The target is a cyclic nucleotide-binding domain-containing protein from unclassified Bdellovibrionales.

Target sequence: MDFKSELGIELTTQQSIGGDKDAIILDDGEVLFRQGGPAKFFYIIHKGKIGLFNKSKDRFFLEEVMEQGEFLCEKHLFEELLLERYAVSLGKSEVLKVDINQMKQVLKDCPDWVRDLFNTINKRLISSLEILEKHQITDERLRKKIPLGKEQEEKIRKNILKK

Starting binder sequence: SSFKSSDNFSDSELLEILMKLIKYNYRLSKIAREIIIKYLDKLIEEAEKSDGDNDDEIEELEEFKEEIEEIKELNKKQAKLILESLKEMEN

A model of the two together, with the target as the first chain:
Amino acid sequence: MDFKSELGIELTTQQSIGGDKDAIILDDGEVLFRQGGPAKFFYIIHKGKIGLFNKSKDRFFLEEVMEQGEFLCEKHLFEELLLERYAVSLGKSEVLKVDINQMKQVLKDCPDWVRDLFNTINKRLISSLEILEKHQITDERLRKKIPLGKEQEEKIRKNILKK
Amino acid sequence: SSFKSSDNFSDSELLEILMKLIKYNYRLSKIAREIIIKYLDKLIEEAEKSDGDNDDEIEELEEFKEEIEEIKELNKKQAKLILESLKEMEN
Repeated sequence: MDFKSELGIELTTQQSIGGDKDAIILDDGEVLFRQGGPAKFFYIIHKGKIGLFNKSKDRFFLEEVMEQGEFLCEKHLFEELLLERYAVSLGKSEVLKVDINQMKQVLKDCPDWVRDLFNTINKRLISSLEILEKHQITDERLRKKIPLGKEQEEKIRKNILKK
Repeated sequence: SSFKSSDNFSDSELLEILMKLIKYNYRLSKIAREIIIKYLDKLIEEAEKSDGDNDDEIEELEEFKEEIEEIKELNKKQAKLILESLKEMEN
């Protein structure tokens, strides 16, 4: 059973937010964002897969694969931090881009109990993920990985460094 | 490159996105907690089987497990309330 099935996330055509909105179309190996950039947007994967990479010395390591219905960079709604990883499309992908400041305004206009609930859920999620990392607990339900071939790894490295 | 963030989504669409994000994070938190609890159960079982005086370690692990379990999932009523409240804001 994969991550999406357990979460019950169903972003189908009938349930897709925005429908035909201007999605970002990414070809295989195309970079969505780079570590160190400003966190101005979060993203929803409409179709395809996005790999999240970290850099160690001269190599880029795949840490996590995000799939349809999953979110990227949503924690920046609470933290004014720089992007912590490189996001690269694995195959052809479509993502929706949401302005963080616009969503922050929506949250600001919500009743306090909505913001408090959202903040509580996010704080507990972050705490739980930190516990898992501290004790080096891994689970495919939380961090799906895909083996990469040497040619794909080099293509991705080249694309990340291209700018 | 065109950045049309404010023009891409209406307030109604942003509220719907917010609701999906709340649901996503809630369920992800539930899975993360289930994994932590399973790991703690394994450590408690191993400590119970080992020789010697492990009562303090077991007590600490059980207290940590209880702390994790107190982070209970939102029930269906709470989720529905959030949805209904967000729809009222659209009026």

Every structure and binding effect described here is a computed estimate, not a measurement, and would need to be confirmed by experiment.

The first trial made three substitutions in the starting binder, F9M, E13L and N25S, and together they were predicted to diminish binding severely. In the starting model, the binder's F9, in the loop before its first helix, lay against the target's V98. On that helix, E13 only grazed the target's G18, while N25 hydrogen-bonded to the target's N122 and packed on L125. The variant was given no reliable placement on the target, so its contacts cannot be compared. The shorter serine may have been unable to keep N25's interactions, but the trial does not separate the three changes. The starting binder remained the current lead.

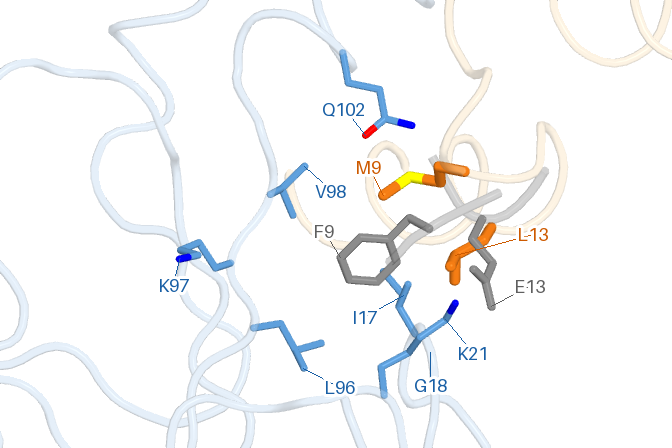
Close-up of F9M and E13L, with the old side chains in gray, the new ones in orange and the target's I17, G18, K21, L96, K97, V98 and Q102 in blue. Only one of the repeated predictions is pictured each time, with dashes for its possible hydrogen bonds; only those that persist from model to model count as bonds in the text.

The second trial made one substitution, D7G, in the same loop. It was predicted to be harmless, with binding about the same. D7 had only a glancing contact with the target's K21, and G7 had equally slight ones with K97 and Q102. The binder shifted a little, and on its second helix L74 moved from the target's L117 to R124, while I82 lost W113 and M89 lost C110. Position 7 probably mattered little because it had so little contact to lose. The current lead was unchanged.

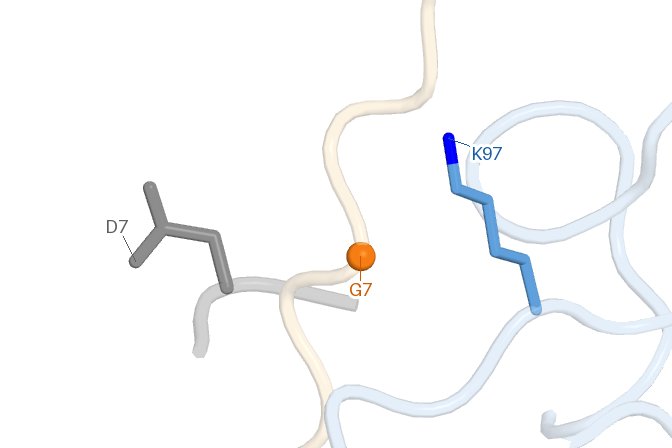
Close-up of D7G, with the target's K97 drawn.

The third trial tested L18V, on the face of the first helix that meets the target. Binding was predicted to stay about level. L18 had packed on the target's M103, L107 and F118; the smaller V18 kept the first two and lost F118. Nearby, the binder's I22 gained a contact with L117, while L74, I82 and M89 lost contacts with L117, W113 and C110. Valine is still greasy, which may be why the trimmed side chain was tolerated. The current lead stayed as it was.

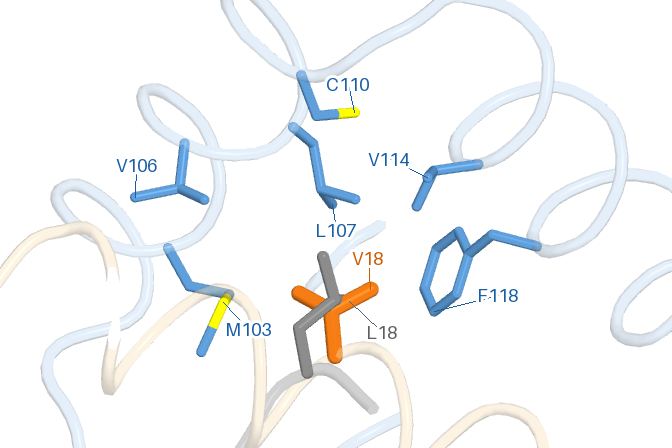
Close-up of L18V, with the target's M103, V106, L107, C110, V114 and F118 drawn.

The fourth trial combined I17H, L18F, Y26D and R27K, all on the first helix, and was predicted to be very harmful. The binder's I17 had packed on the target's I17, F42, I44 and M103; H17 kept only I44. F18, by contrast, held all of L18's contacts and added L77 and V114. D26 still packed on I121, as Y26 had, and position 27 had no steady contact either way. A polar histidine among greasy target residues is a plausible culprit, though the four changes were not tested apart. The lead was retained.

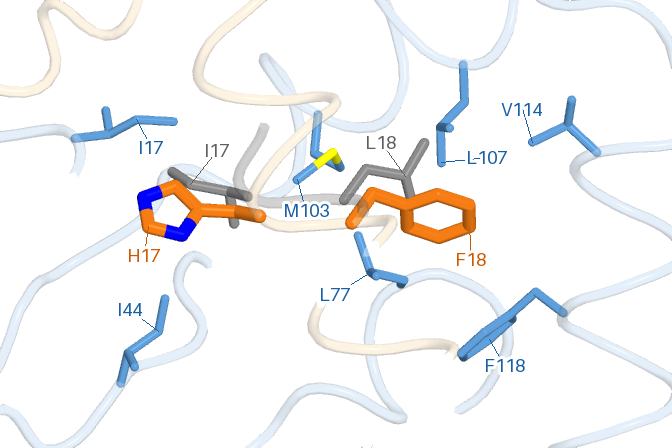
Close-up of L18F and I17H, with the target's I17, I44, L77, M103, L107, V114 and F118 drawn.

The fifth trial brought together S29E and I35A on the first helix with Q78Y and K80Q on the second. The set was predicted to boost binding, and it became the current lead. S29 had packed on the target's L125; E29 reached R124 as well. A35 kept only D139 of the three residues I35 had touched, losing L132 and L142. Positions 78 and 80 had no steady target contact before or after. The binder also shifted, and M89 lost C110 and P111. Placing a negative charge beside the positive R124 may have helped, but the gain belongs to the set.

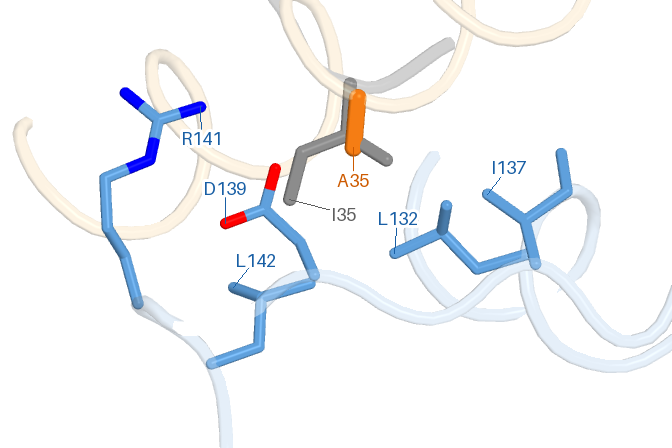
Close-up of I35A, with the target's L132, I137, D139, R141 and L142 drawn.

The sixth trial added S6Q, L21M, I71Q and E88F to this new lead, and predicted binding was about the same. S6, in the leading loop, had made no steady contact; Q6 packed on the target's K97 and hydrogen-bonded to its backbone. M21 kept L21's contacts with F71, E74 and F118 and added F42 and L77. On the second helix, I71 had packed on R124, whereas Q71 met it through a backbone hydrogen bond. Position 88 stayed free of the target. The added contacts brought no predicted gain, and the contacts do not show why. The lead did not change.

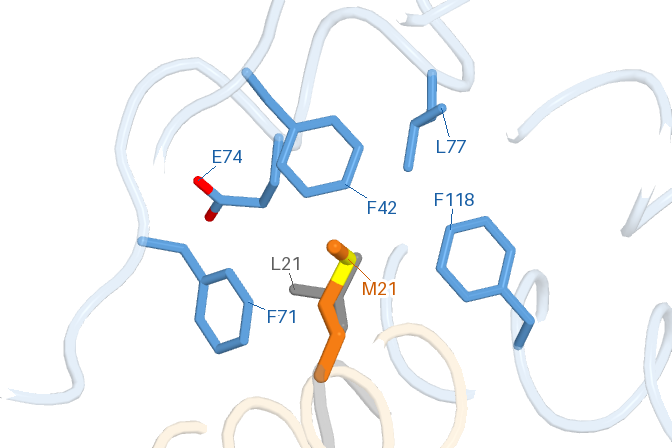
Close-up of L21M, with the target's F42, F71, E74, L77 and F118 drawn.

The seventh trial joined N8F, E29R and I82V, and was predicted to diminish binding. N8 had made no steady contact, while F8 packed on the target's K21, V98 and Q102 and formed a backbone hydrogen bond to K21. R29 touched R124 and L125, as E29 had, and also I121. I82 had packed on L117, but V82 only brushed it and W113. The binder shifted too: L14 lost Q102 and M103, and I17 lost F42. Setting one arginine against another at position 29 could have been costly, though the other changes may share the blame. The current lead stood.

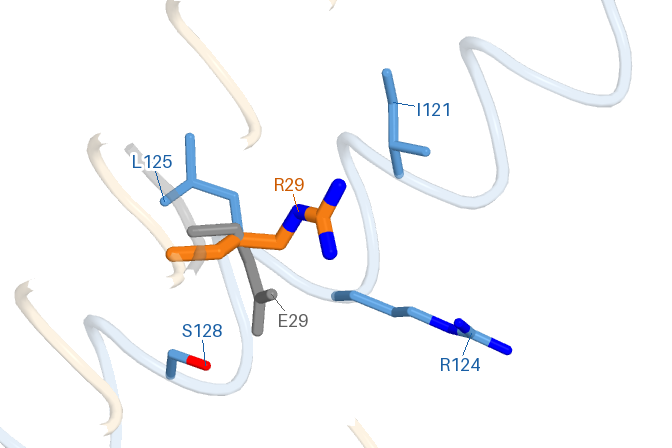
Close-up of E29R, with the target's I121, R124, L125 and S128 drawn.

The eighth trial made I17Y, Y24F and R33K on the first helix and L74N on the second. Together they were predicted to be very harmful. In the lead, I17 packed on the target's F42, I44 and M103, and Y24 packed on E70 and F71 while hydrogen-bonding to E70. R33 sat near R124, a like charge, and L74 only grazed that same residue. The variant had no dependable placement, so no new contacts can be read. Tyrosine may have been too bulky at position 17, and F24 could not have kept Y24's hydrogen bond, but the trial does not divide the loss. The lead was kept.

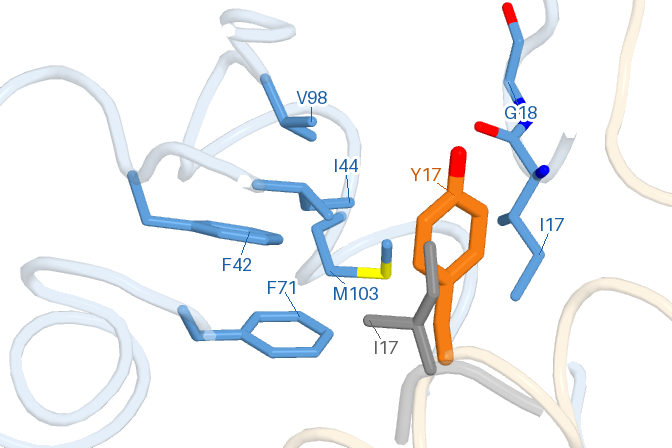
Close-up of I17Y, with the target's I17, G18, F42, I44, F71, V98 and M103 drawn.

The ninth trial returned to position 21 with L21Y alone, which was predicted to be harmless, leaving binding about the same. L21 had packed on the target's F71, E74 and F118. Y21 kept F71 and F118, gave up E74, and gained F42 and C73. The binder's N25 lost its hydrogen bond to N122. An aromatic ring can pack on greasy neighbors much as leucine does, which may explain the tolerance. The lead was unaltered.

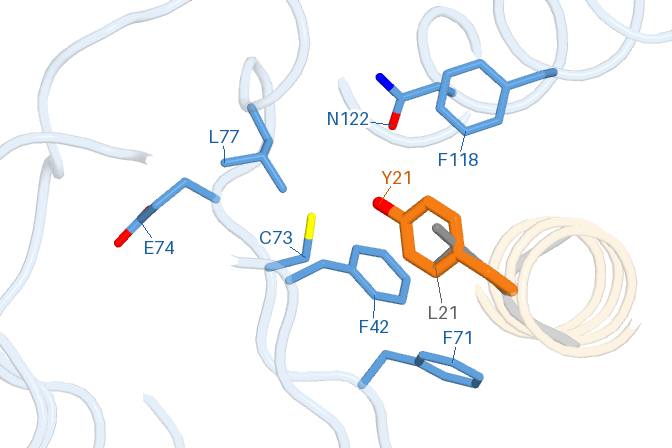
Close-up of L21Y, with the target's F42, F71, C73, E74, L77, F118 and N122 drawn.

The tenth trial combined D11L with L74A, Y78F and E88D, and it too was predicted to leave binding about the same. Position 11, early in the first helix, grazed the target's V106 before and after, and position 74 did likewise with R124. Y78 had made no steady contact, whereas F78 packed on L117, T120 and R124. Position 88 remained clear of the target. Why F78's new contacts brought no predicted benefit is not evident from the model. The current lead carried on.

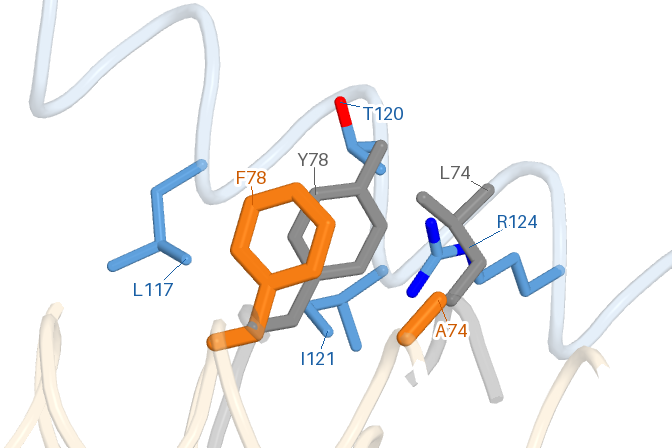
Close-up of Y78F and L74A, with the target's L117, T120, I121 and R124 drawn.

The eleventh trial was N8G, in the leading loop, and it was predicted to be harmless. Neither N8 nor G8 made steady contact with the target, so there was little direct interaction to alter. The lead was not replaced.

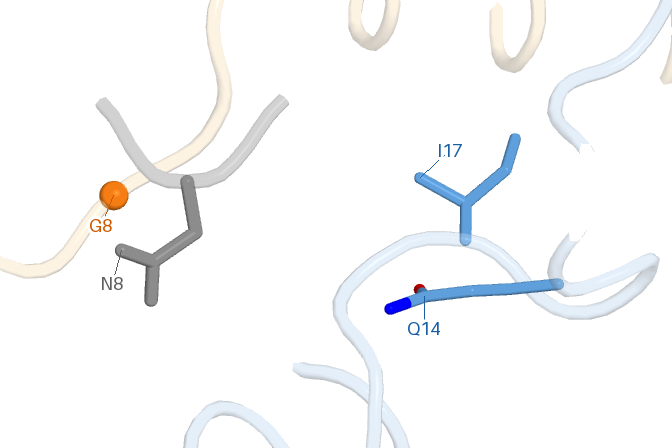
Close-up of N8G, with the target's Q14 and I17 drawn.

The twelfth trial was K23A, on the first helix. This single substitution was predicted to be helpful, and it became the current lead. Neither K23 nor A23 made steady contact with the target. The binder shifted, however, and F9 lost V98, I71 lost R124, and R33 no longer sat close to the like-charged R124. These changes do not clearly explain the gain, though easing that repulsion may have contributed.

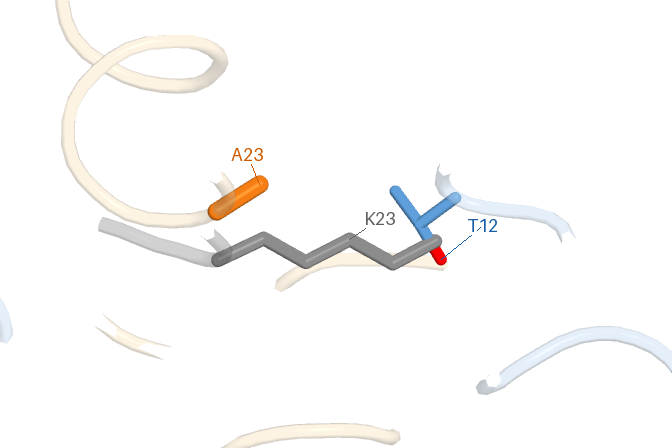
Close-up of K23A, with the target's T12 drawn.

The thirteenth trial put K20R into the new lead, and binding was predicted to hold about level. K20 and R20 both packed on the target's I17, and the binder's F9 regained V98. The swap kept the positive charge as well as the contact, which may be why it changed so little. The lead was not updated.

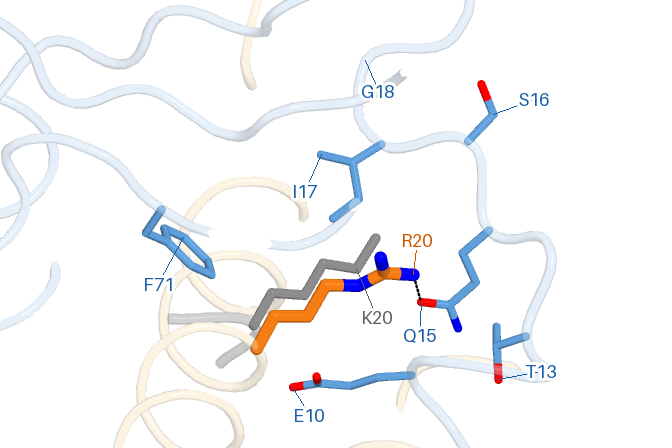
Close-up of K20R, with the target's E10, T13, Q15, S16, I17, G18 and F71 drawn.

The fourteenth trial joined E13D and R33S on the first helix with N75S on the second. Together they were predicted to boost binding, and the variant became the current lead. E13's salt bridge with the target's K21 gave way to a slight touch on G18 by D13. S33 grazed S128, where R33 had made no steady contact. N75 had hydrogen-bonded to R124, while S75 only brushed it and I121. The binder shifted: F9 met V98, E16 met T12 and M19 met L11, though I22, Y26 and A32 lost contacts. The contacts gained elsewhere may have outweighed those given up, but no single substitution can be credited.

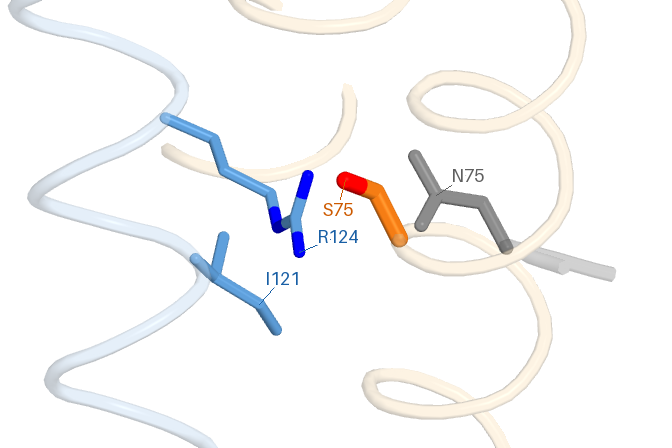
Close-up of N75S, with the target's I121 and R124 drawn.

The fifteenth trial tested S75Y alone, and it was predicted to diminish binding. S75 had only grazed I121 and R124, whereas Y75 packed on I121. Elsewhere, I22 gained L117, but E16 lost T12, M19 lost L11 and A23 lost F3. Tyrosine's bulk may have disturbed the fit, at the cost of contacts farther away. The current lead was kept.

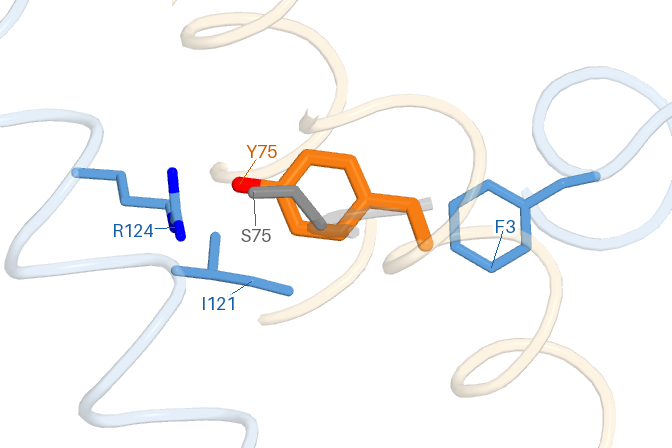
Close-up of S75Y, with the target's F3, I121 and R124 drawn.

The best design overall was therefore the one from the fourteenth trial, predicted to bind far better than the starting binder. It carries E13D, K23A, S29E, R33S, I35A, N75S, Q78Y and K80Q.

Final binder sequence: SSFKSSDNFSDSDLLEILMKLIAYNYRLEKIASEAIIKYLDKLIEEAEKSDGDNDDEIEELEEFKEEIEEIKELSKKYAQLILESLKEMEN

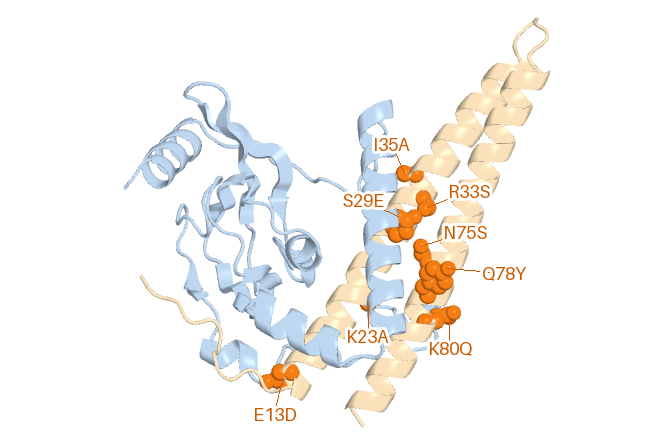
The whole final complex, with the target in pale blue, the binder in pale orange and the side chains that differ from the start shown as orange spheres.

What the predictions favor for this target is a first helix with a greasy face. The binder's L14, I17, L18 and L21 meet a patch that includes the target's F42, I44, F71, M103, V106, L107 and F118. Position 17 appears to want a medium-sized greasy side chain: both sets that replaced isoleucine, with histidine or tyrosine, fared far worse, although other changes came with them. Positions 18 and 21 looked more forgiving, since valine at 18 and tyrosine at 21 were each harmless alone. Farther along, L28 and I36 pack on L125, S128, I131 and L132, but neither was varied.

Charge should match the target's surface. Near R124, glutamate at position 29 came with a gain and arginine with a loss, each in a set. E34 pairs with R141, and K30 with E6, though these pairings were not tested. Y24 packs on E70 and F71 and is a sensible residue to keep; its only replacement, phenylalanine, came in a failing set.

Small side chains suit some places. Alanine was favored over lysine at position 23, and serine over tyrosine at 75, both in single substitutions. Alanine at 35 was accepted within a favorable set. Positions 7, 8 and 20 tolerated the single changes tried there, so they offer room for adjustment. The things to avoid are polar or oversized groups at position 17, positive charge facing R124, and bulk at position 75. An added contact is not a gain in itself: several variants made new ones without any predicted improvement.